# Side-chain swaps in a nanobody against the SecY-interacting protein Syd

Target, Syd from Eubacteriales: MSMKEAFDAFFEEMTQNWLQKRGIPPQAPCNEKRRPTGLFLLETLNDKGYAQWSPKEQESKVDFKEIENKLGFSIHPQIKEFLSTYWFLPLDGIIHTTSGEVELRLSGLTMYTNIEERIKSSFNSEGTHYLTDHKYFLIGTFCSIGGDDSFLVQVNNDTGEVTAVEVMDKVSIKLANSIEELLRNMKGIW

Starting nanobody, numbered sequentially along the chain: QVQLQESGGGLVQPGGSLRLSCAASGSSISTAVVGWYRQAPGKQREPVAISFPSGTLYYAEPVKGRFTISRDNAQNKVYLQMNSLKPEDTAVYYCWLLNIGKVLYSWGQGTQVTVSS

This is the structural model for those sequences.
């Protein structure tokens, strides 16, 4: 299954949930004047500052060879696909594990994102505990397991494995074998 | 820009049937979420039936078993077959489209459905 197919399935399920429970497509807090994203349906802005939004397929190709040359290391194909398929706001979802429900938020990728800078910041995140020598890519800024919300979501750059990592002790809990599998297993909230 | 044009509304007796049509132009519906909302007097607009690109269908509880949504991707049209109509179904019915992946959505102008003796 391709990354695009995994995104398409996730976005469709998220939209189904929102329509069923709220009668509208997904909405989020909207601040396009200060932090433009390019993804909001601005005519839907309500009196509480929320507007409906939708992801957008990327049309331009990202030159990962140039980025890898500048950075001096290779980037896992799953990470490249994740960064080059859609523009989207942060993705909230739930997955089921043997330890129970896991609630997580994957970081967004807006139309104004500098992809090279996103790659740099995500490989150098404090959430990976130590300098990782480019081994881990931070993909999610929030993860709650059993009510414990001290976890982040990272991707192993060598294997593509997705894990929840506890910030202080680097305790690692496997969430998926790949980003594509993670998206297929996530159920969009609302 | 996508344009949506509804047709097929009108006055019908309780127990009757109507078939609404929506013609889309400016974008293909094959990859879009399409469907029907309605707005009764004094009420908020609510979803009635939605067709997803995957083939998944959604129906609001009050219309399950009575209404059938279908799409014709080749002709770029969406249909709502409404059977066993009740006075509670009286509303303006709107065709609606959301193209996930293109930040594109649109409403039709609406077609009145009145179910009355």
């Amino acid at each position: 299954m391709s990354m695009k197919e995994a995104f398409d399935a996730f976005f469709e399920e998220m939209t189904q949930n929102w329509l069923q429970k709220r009668g509208i497509p997904p909405q989020a807090p909207c601040n396009e004047k200060r932090r433009p994203t390019g993804l909001f349906l601005l005519e839907t802005l309500n009196d509480k500052g929320y507007a409906q939004w939708s992801p957008k397929e990327q049309e331009s190709k990202v030159d990962f060879k140039e980025i890898e040359n500048k950075l001096g290391f290779s980037i896992h194909p799953q990470i490249k696909e994740f960064l080059s398929t859609y523009w989207f706001l942060p993705l909230d979802g739930i997955i089921h594990t043997t330890s129970g429900e896991v609630e997580l938020r994957l970081s967004g990728l807006t139309m104004y994102t500098n992809i090279e800078e996103r790659i740099k910041s995500s490989f150098n995140s404090e959430g990976t505990h130590y300098l990782t020598d480019h081994k881990y890519f931070l993909i999610g800024t929030f993860c709650s397991i059993g009510g414990d919300d001290s976890f982040l979501v990272q991707v192993n750059n060598d294997t593509g494995e997705v894990t929840a990592v506890e910030v202080m002790d680097k305790v690692s809990i496997k969430l998926a074998n790949s980003i594509e599998e993670l998206l297929r297993n996530m159920k969009g909230i609302w | 820009q996508v344009q949506l044009q509804e047709s097929g509304g009108g006055l019908v007796q309780p127990g009757g049937s109507l078939r609404l049509s929506c013609a889309a132009s400016g974008s293909s519906i094959s990859t879009a979420v399409v469907g029907w909302y309605r707005q009764a007097p004094g009420k908020q607009r609510e979803p009635v039936a939605i067709s997803f690109p995957s083939g998944t269908l959604y129906y609001a509880e009050p219309v399950k078993g009575r209404f059938t949504i279908s799409r014709d991707n080749a002709q770029n049209k969406v249909y709502l077959q409404m059977n066993s109509l009740k006075p509670e179904d009286t509303a303006v019915y709107y065709c609606w489209l959301l193209n996930i992946g293109k930040v594109l959505y649109s409403w039709g102008q609406g077609t009145q459905v009145t179910v009355s003796s």

All structures and outcomes here are computed predictions, and none has been tested by experiment.

## S54I, I100F and Y105D

In the binder's CDR2, S54 hydrogen-bonds to target E12. In CDR3, I100 packs on target F11, T15 and P55, and Y105 on L41, E43 and T44. The mutant scores far below the starting design and has no reliable pose. Isoleucine lacks serine's hydroxyl, phenylalanine may crowd its site, and aspartate brings negative charge near target E43. Any of these could be responsible.

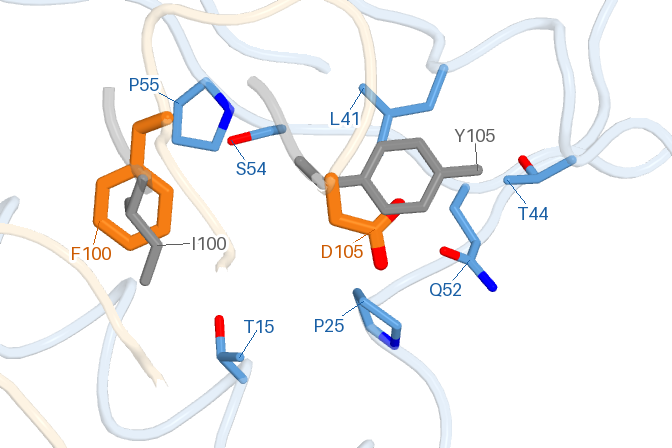
I100F and Y105D laid onto the earlier pose near target T15, L41 and P55, with old side chains gray, new ones orange and target residues blue. Each close-up shows one of several predicted models, with close polar atoms joined by dashes; the description keeps to bonds found in a majority of the models.

## Y58L and L98G

Binder Y58, in CDR2, rests against target Q20, while L98 in CDR3 only grazes target T15 and S54. This pair also scores far below the start, with no dependable placement. Leucine gives up a flat ring suited to lying against a glutamine, and glycine may loosen CDR3.

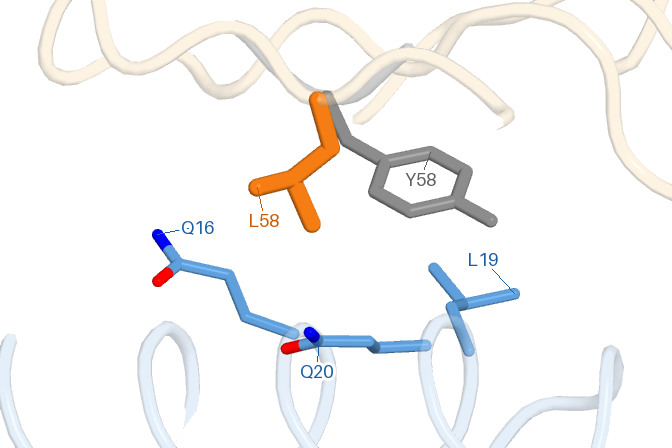
Y58L laid onto the earlier pose beside target Q16, L19 and Q20.

## Y58S, W96E and I100V

Three binder side chains shrink: Y58 at target Q20, W96 at P25, and I100 at F11, T15 and P55. The result falls far below the start, and its position on Syd is uncertain. Lost nonpolar surface is a plausible cause, as is a charge placed against the target's proline ring.

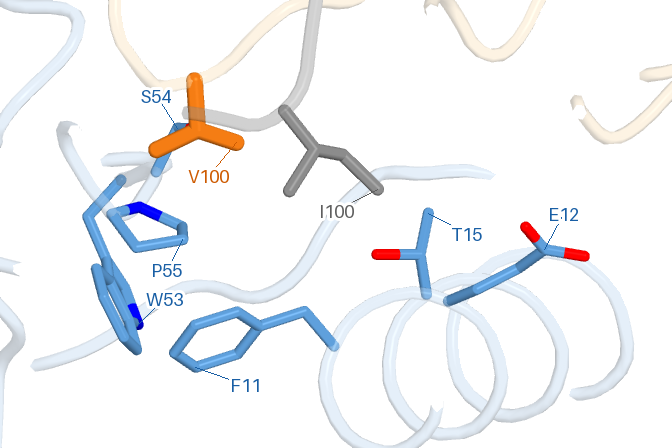
I100V superimposed on the earlier pose near target F11, T15 and P55.

## Y58H, V103A and Y105Q

Binder Y58 meets target Q20, V103 in CDR3 lies against L39 and K56, and Y105 covers L41, E43 and T44. With all three swapped, the mutant scores far below the start and finds no convincing pose. Each new side chain is smaller, so their combined packing may be too thin, but no single swap can be blamed.

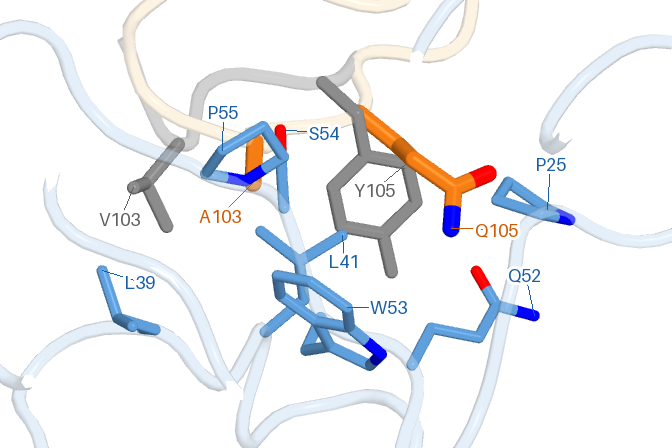
V103A and Y105Q laid onto the earlier pose near target L39, L41, Q52 and P55.

## L98A, V103F and Y105E

These swaps all lie in CDR3, where L98 brushes target T15 and S54, V103 touches L39 and K56, and Y105 touches L41, E43 and T44. The mutant lands far below the start, without a trustworthy arrangement of the chains. Phenylalanine may be too large for position 103, and glutamate may be repelled by target E43.

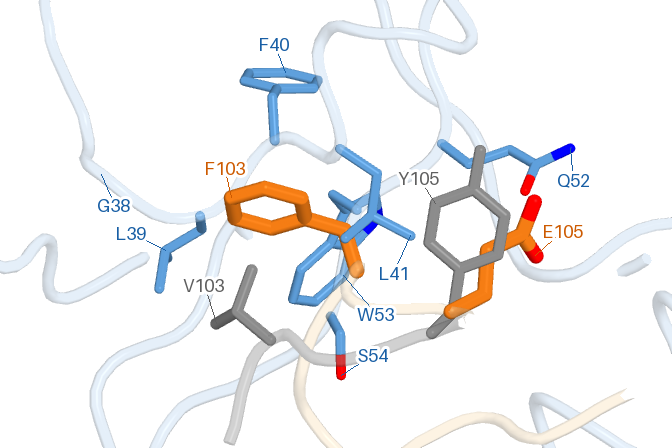
V103F and Y105E placed on the earlier pose near target L39, L41 and Q52.

## F52W, T56M and G101A

In CDR2, F52 lies across the target helix at E12, T15, Q16 and L19, and T56 touches Q16. In CDR3, G101 makes backbone-to-backbone hydrogen bonds with target P55 and E57. The mutant scores far below the start and cannot be placed with confidence. Tryptophan may overfill the site on the helix, and even a methyl group at 101 could disturb the close backbone pairing.

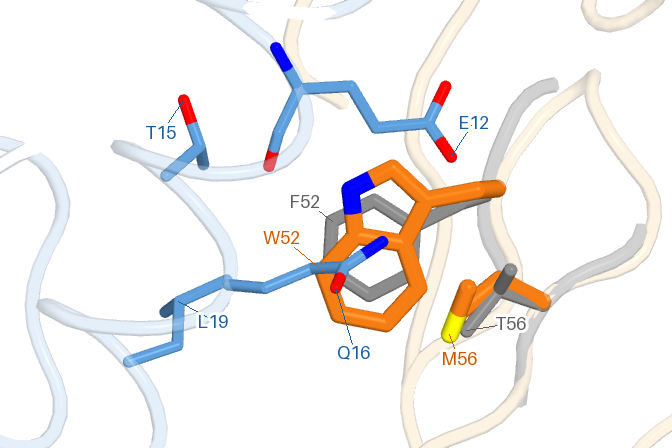
F52W and T56M laid onto the earlier pose against target E12, T15, Q16 and L19.

## I50W, F52K and I100N

Binder I50 in CDR2 packs on target L19, F52 spans the helix from E12 to L19, and I100 meets F11, T15 and P55. Replacing them leaves the design far below the start, its pose unresolved. Lysine and asparagine put polar groups where hydrophobic ones sat, which probably costs packing, and tryptophan may not fit at 50.

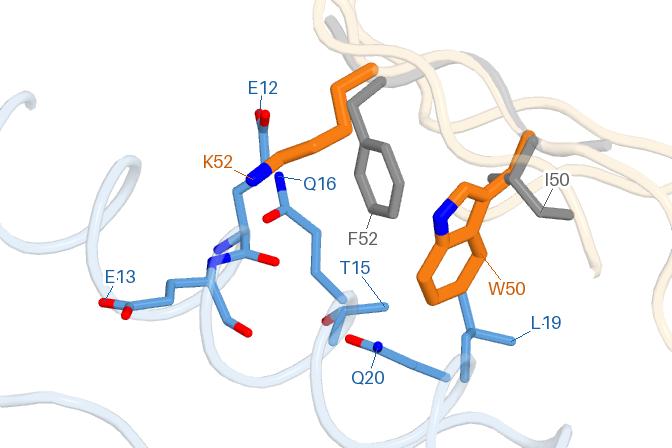
F52K and I50W overlaid on the earlier pose near target E12, T15, Q16 and L19.

## F52H, W96V and G101H

Binder F52 covers the target helix, W96 rests on target P25, and G101 pairs with the backbone of P55 and E57. This mutant scores far below the start and yields no credible complex. Histidine at 52 is more polar, valine may fall short of target P25, and a ring at 101 may obstruct the backbone's approach.

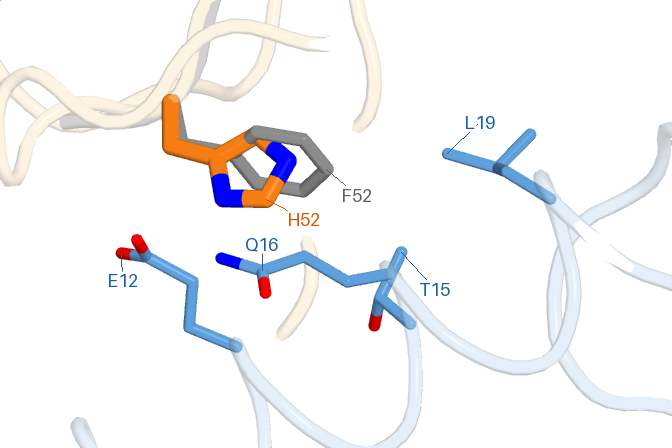
F52H laid onto the earlier pose beside target E12, T15, Q16 and L19.

## S54Y and G101D

Both original binder residues are small and make hydrogen bonds, S54 to target E12 and G101 to the backbone of P55 and E57. The pair scores far below the start, again with no reliable placement. Aspartate adds bulk and a like charge beside target E57. Every replacement of G101 has fared badly, suggesting a need for glycine, though none is tested alone.

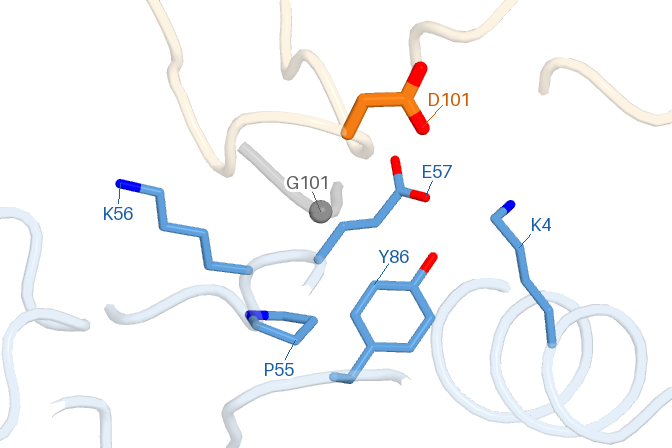
G101D placed on the earlier pose near target P55, K56 and E57.

## T56Y, Y58F and V103A

Binder T56 touches target Q16, Y58 touches Q20, and V103 sits against L39 and K56. The mutant scores above the start and becomes the working design.

Y56 keeps the Q16 contact and adds a hydrogen bond to target Q20, on which F58 still packs. A103 gives up valine's packing but forms a backbone hydrogen bond with target P55, perhaps because a smaller side chain lets the chains draw closer. The swaps share the credit. Since V103A also appeared in a poor mutant, its partners there may have caused that loss.

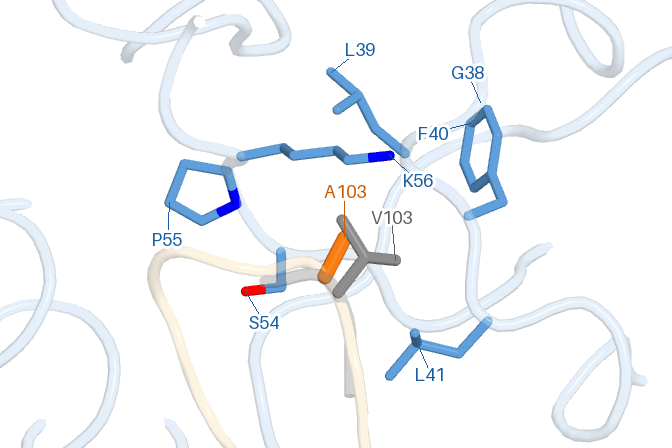
V103A near target L39, S54, P55 and K56.

## L104Y and Y105Q

In the working design, CDR3 residue L104 has no persistent contact with Syd, while Y105 packs on target L41 and E43 and hydrogen-bonds to E43. The pair scores above the working design and takes its place.

Y104 only skims target L41. Q105 stays on L41 and hydrogen-bonds to Q52 in a target strand, while binder L98 loses a contact with target P25. The new polar pairing may explain the gain, although Y105Q did not prosper in its earlier combination.

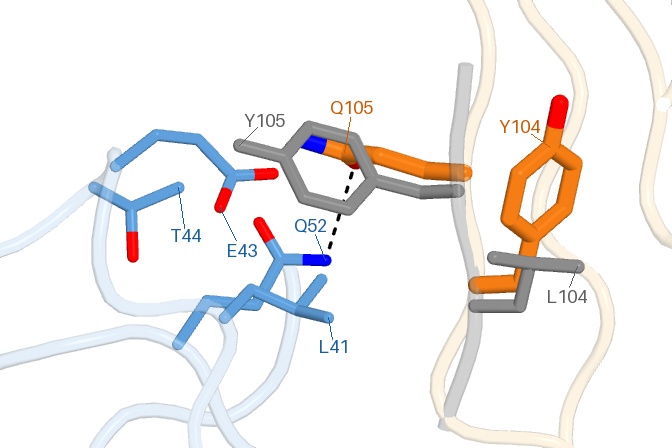
Y105Q and L104Y beside target L41, E43, T44 and Q52.

## F52Y and Y104L

Binder F52 packs on target E12, T15, Q16 and L19, and Y104 makes only glancing contact with L41. The mutant scores far below the working design. Y52 loses target T15, binder F58 loses a contact with L19, and L104 has no lasting partner. The added hydroxyl may shift the ring at 52 on the helix, though the reversion at 104 could also contribute.

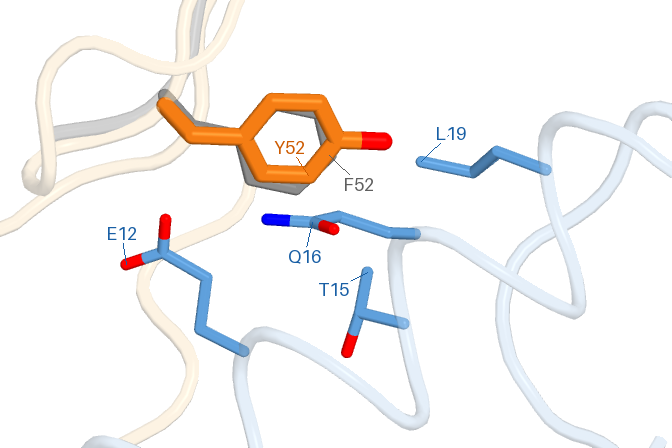
F52Y against target E12, T15, Q16 and L19.

## S28T, F52Y and P53A

Binder S28 in CDR1 has no regular contact with Syd, F52 lies on the helix, and P53 in CDR2 just reaches target E12. The outcome is far below the working design. T28 remains out of contact, and the A53 backbone hydrogen-bonds to E12. Once more Y52 loses target T15 and F58 loses L19, even with Y104 retained, which points toward F52Y.

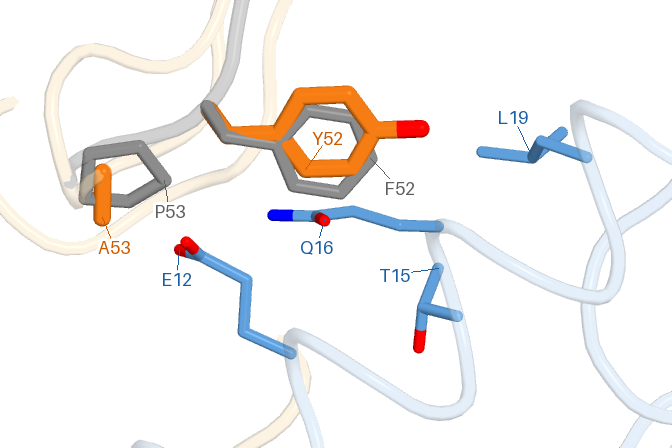
F52Y and P53A near target E12, T15, Q16 and L19.

## F52Y and P53A

The same CDR2 swaps, at F52 on the helix and P53 beside target E12, now come without S28T. This mutant too scores far below the working design, so S28T is not needed for the drop. A53 again bonds to E12, and binder W96 and L98 gain target L19 and P25, respectively. These additions apparently cannot offset the change at 52, where T15 is again lost, as is F58's contact with L19.

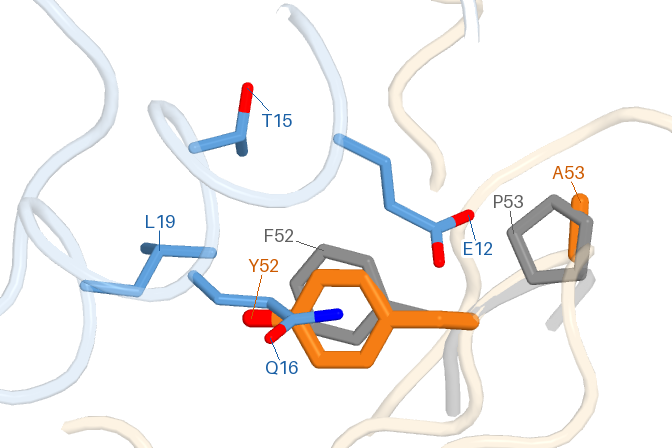
F52Y and P53A beside target E12, T15, Q16 and L19.

## F52Y and Y56D

Binder F52 and Y56 both rest on the target helix and share Q16. Swapping both puts the mutant far below the working design, with no dependable pose. Aspartate removes a broad ring and brings negative charge toward a helix bearing E12, which may compound the cost of tyrosine at 52.

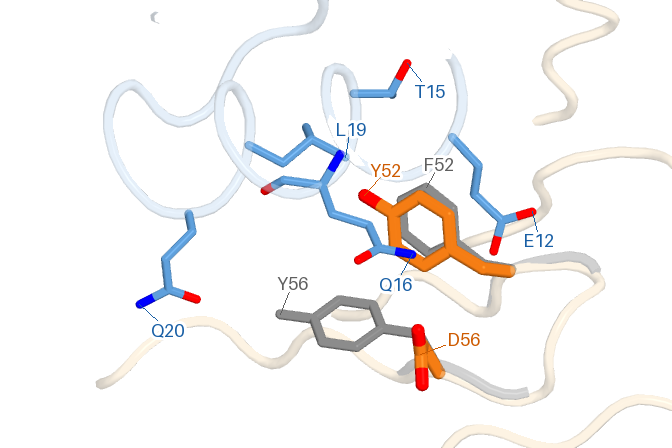
F52Y and Y56D laid onto the earlier pose near target E12, Q16, L19 and Q20.

## N99F, Y104L and Q105M

In CDR3, N99 brushes target S54, Y104 brushes L41, and Q105 packs on L41 and hydrogen-bonds to Q52. The mutant scores above the working design and is carried forward.

M105 trades the hydrogen bond for packing on target L41 and L42, a natural match for a flexible nonpolar side chain. F99 and L104 touch Syd only lightly. Binder L98 now packs on target P25 and L41, and framework Y37 hydrogen-bonds to the backbone of target G23. Binder S54 loses its backbone bond to E12, and F58 loses L19.

Better hydrophobic packing probably drives the gain, though no swap is isolated. Both Y104L and the loss of F58's L19 contact are evidently tolerable here, which strengthens the case against F52Y.

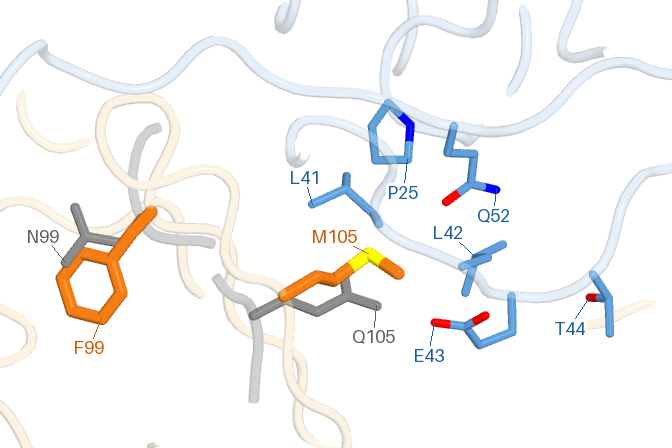
Q105M and N99F near target P25, L41, L42 and Q52.

## S54R and K102N

Binder S54 hydrogen-bonds to target E12, and K102 in CDR3 lightly touches P55 and K56. The mutant scores below the working design and is not kept. R54 forms a salt bridge with target E12 and packs on D8, A9 and E12, while N102 remains peripheral. These contacts do not explain the decline, and either swap could cause it.

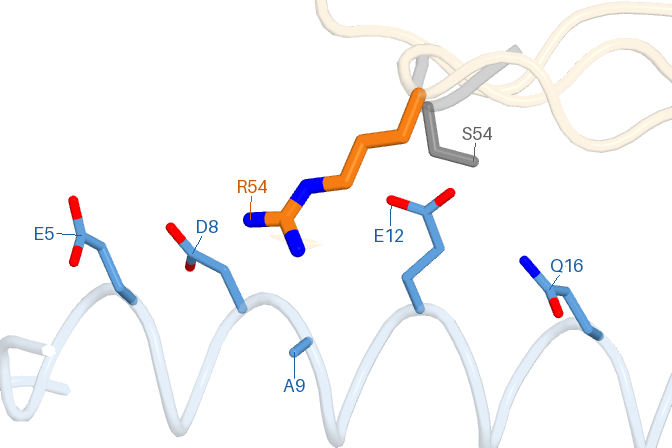
S54R near target D8, A9 and E12.

## What Syd wants from a binder

The best design carries T56Y, Y58F, N99F, V103A and Y105M. It scores far above the start and has a confidently predicted interface.

Its sequence: QVQLQESGGGLVQPGGSLRLSCAASGSSISTAVVGWYRQAPGKQREPVAISFPSGYLFYAEPVKGRFTISRDNAQNKVYLQMNSLKPEDTAVYYCWLLFIGKALMSWGQGTQVTVSS

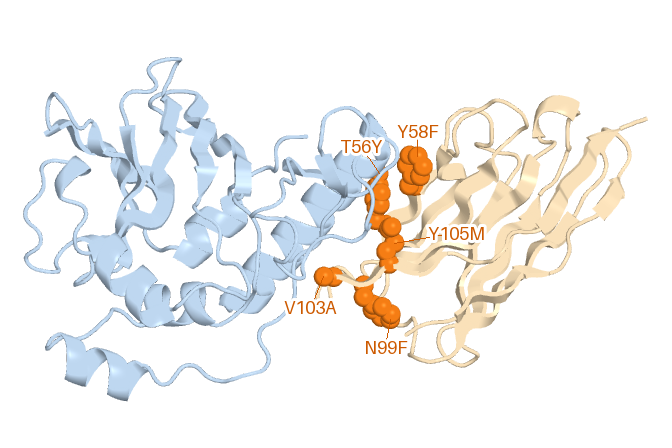
The final complex, with the target pale blue, the binder pale orange and side chains that differ from the start as orange spheres.

Along the target helix, the predictions favor hydrophobic and aromatic side chains in CDR2: I50 on L19, F52 across E12, T15, Q16 and L19, Y56 on Q16 and F58 on Q20. A small serine at binder position 54 supplies a hydrogen bond to target E12.

In CDR3, they favor nonpolar packing, with W96 on target L19 and P25, L98 on P25 and L41, I100 on F11, T15 and P55, and M105 on L41 and L42. Small residues at 101 and 103, glycine and alanine, accompany backbone pairing with target E57 and P55. Framework Y37 and P47 meet target G23.

The predictions argue most consistently against replacing binder F52, even with tyrosine. Mutants that replace S54, I100 or G101, shrink W96 or L98, remove the six-membered ring at 58, or put an acid at 56 or 105 also score lower. Because swaps always come in groups, these cautions are inferences, and an added hydrogen bond or salt bridge is no guarantee of a better predicted interface.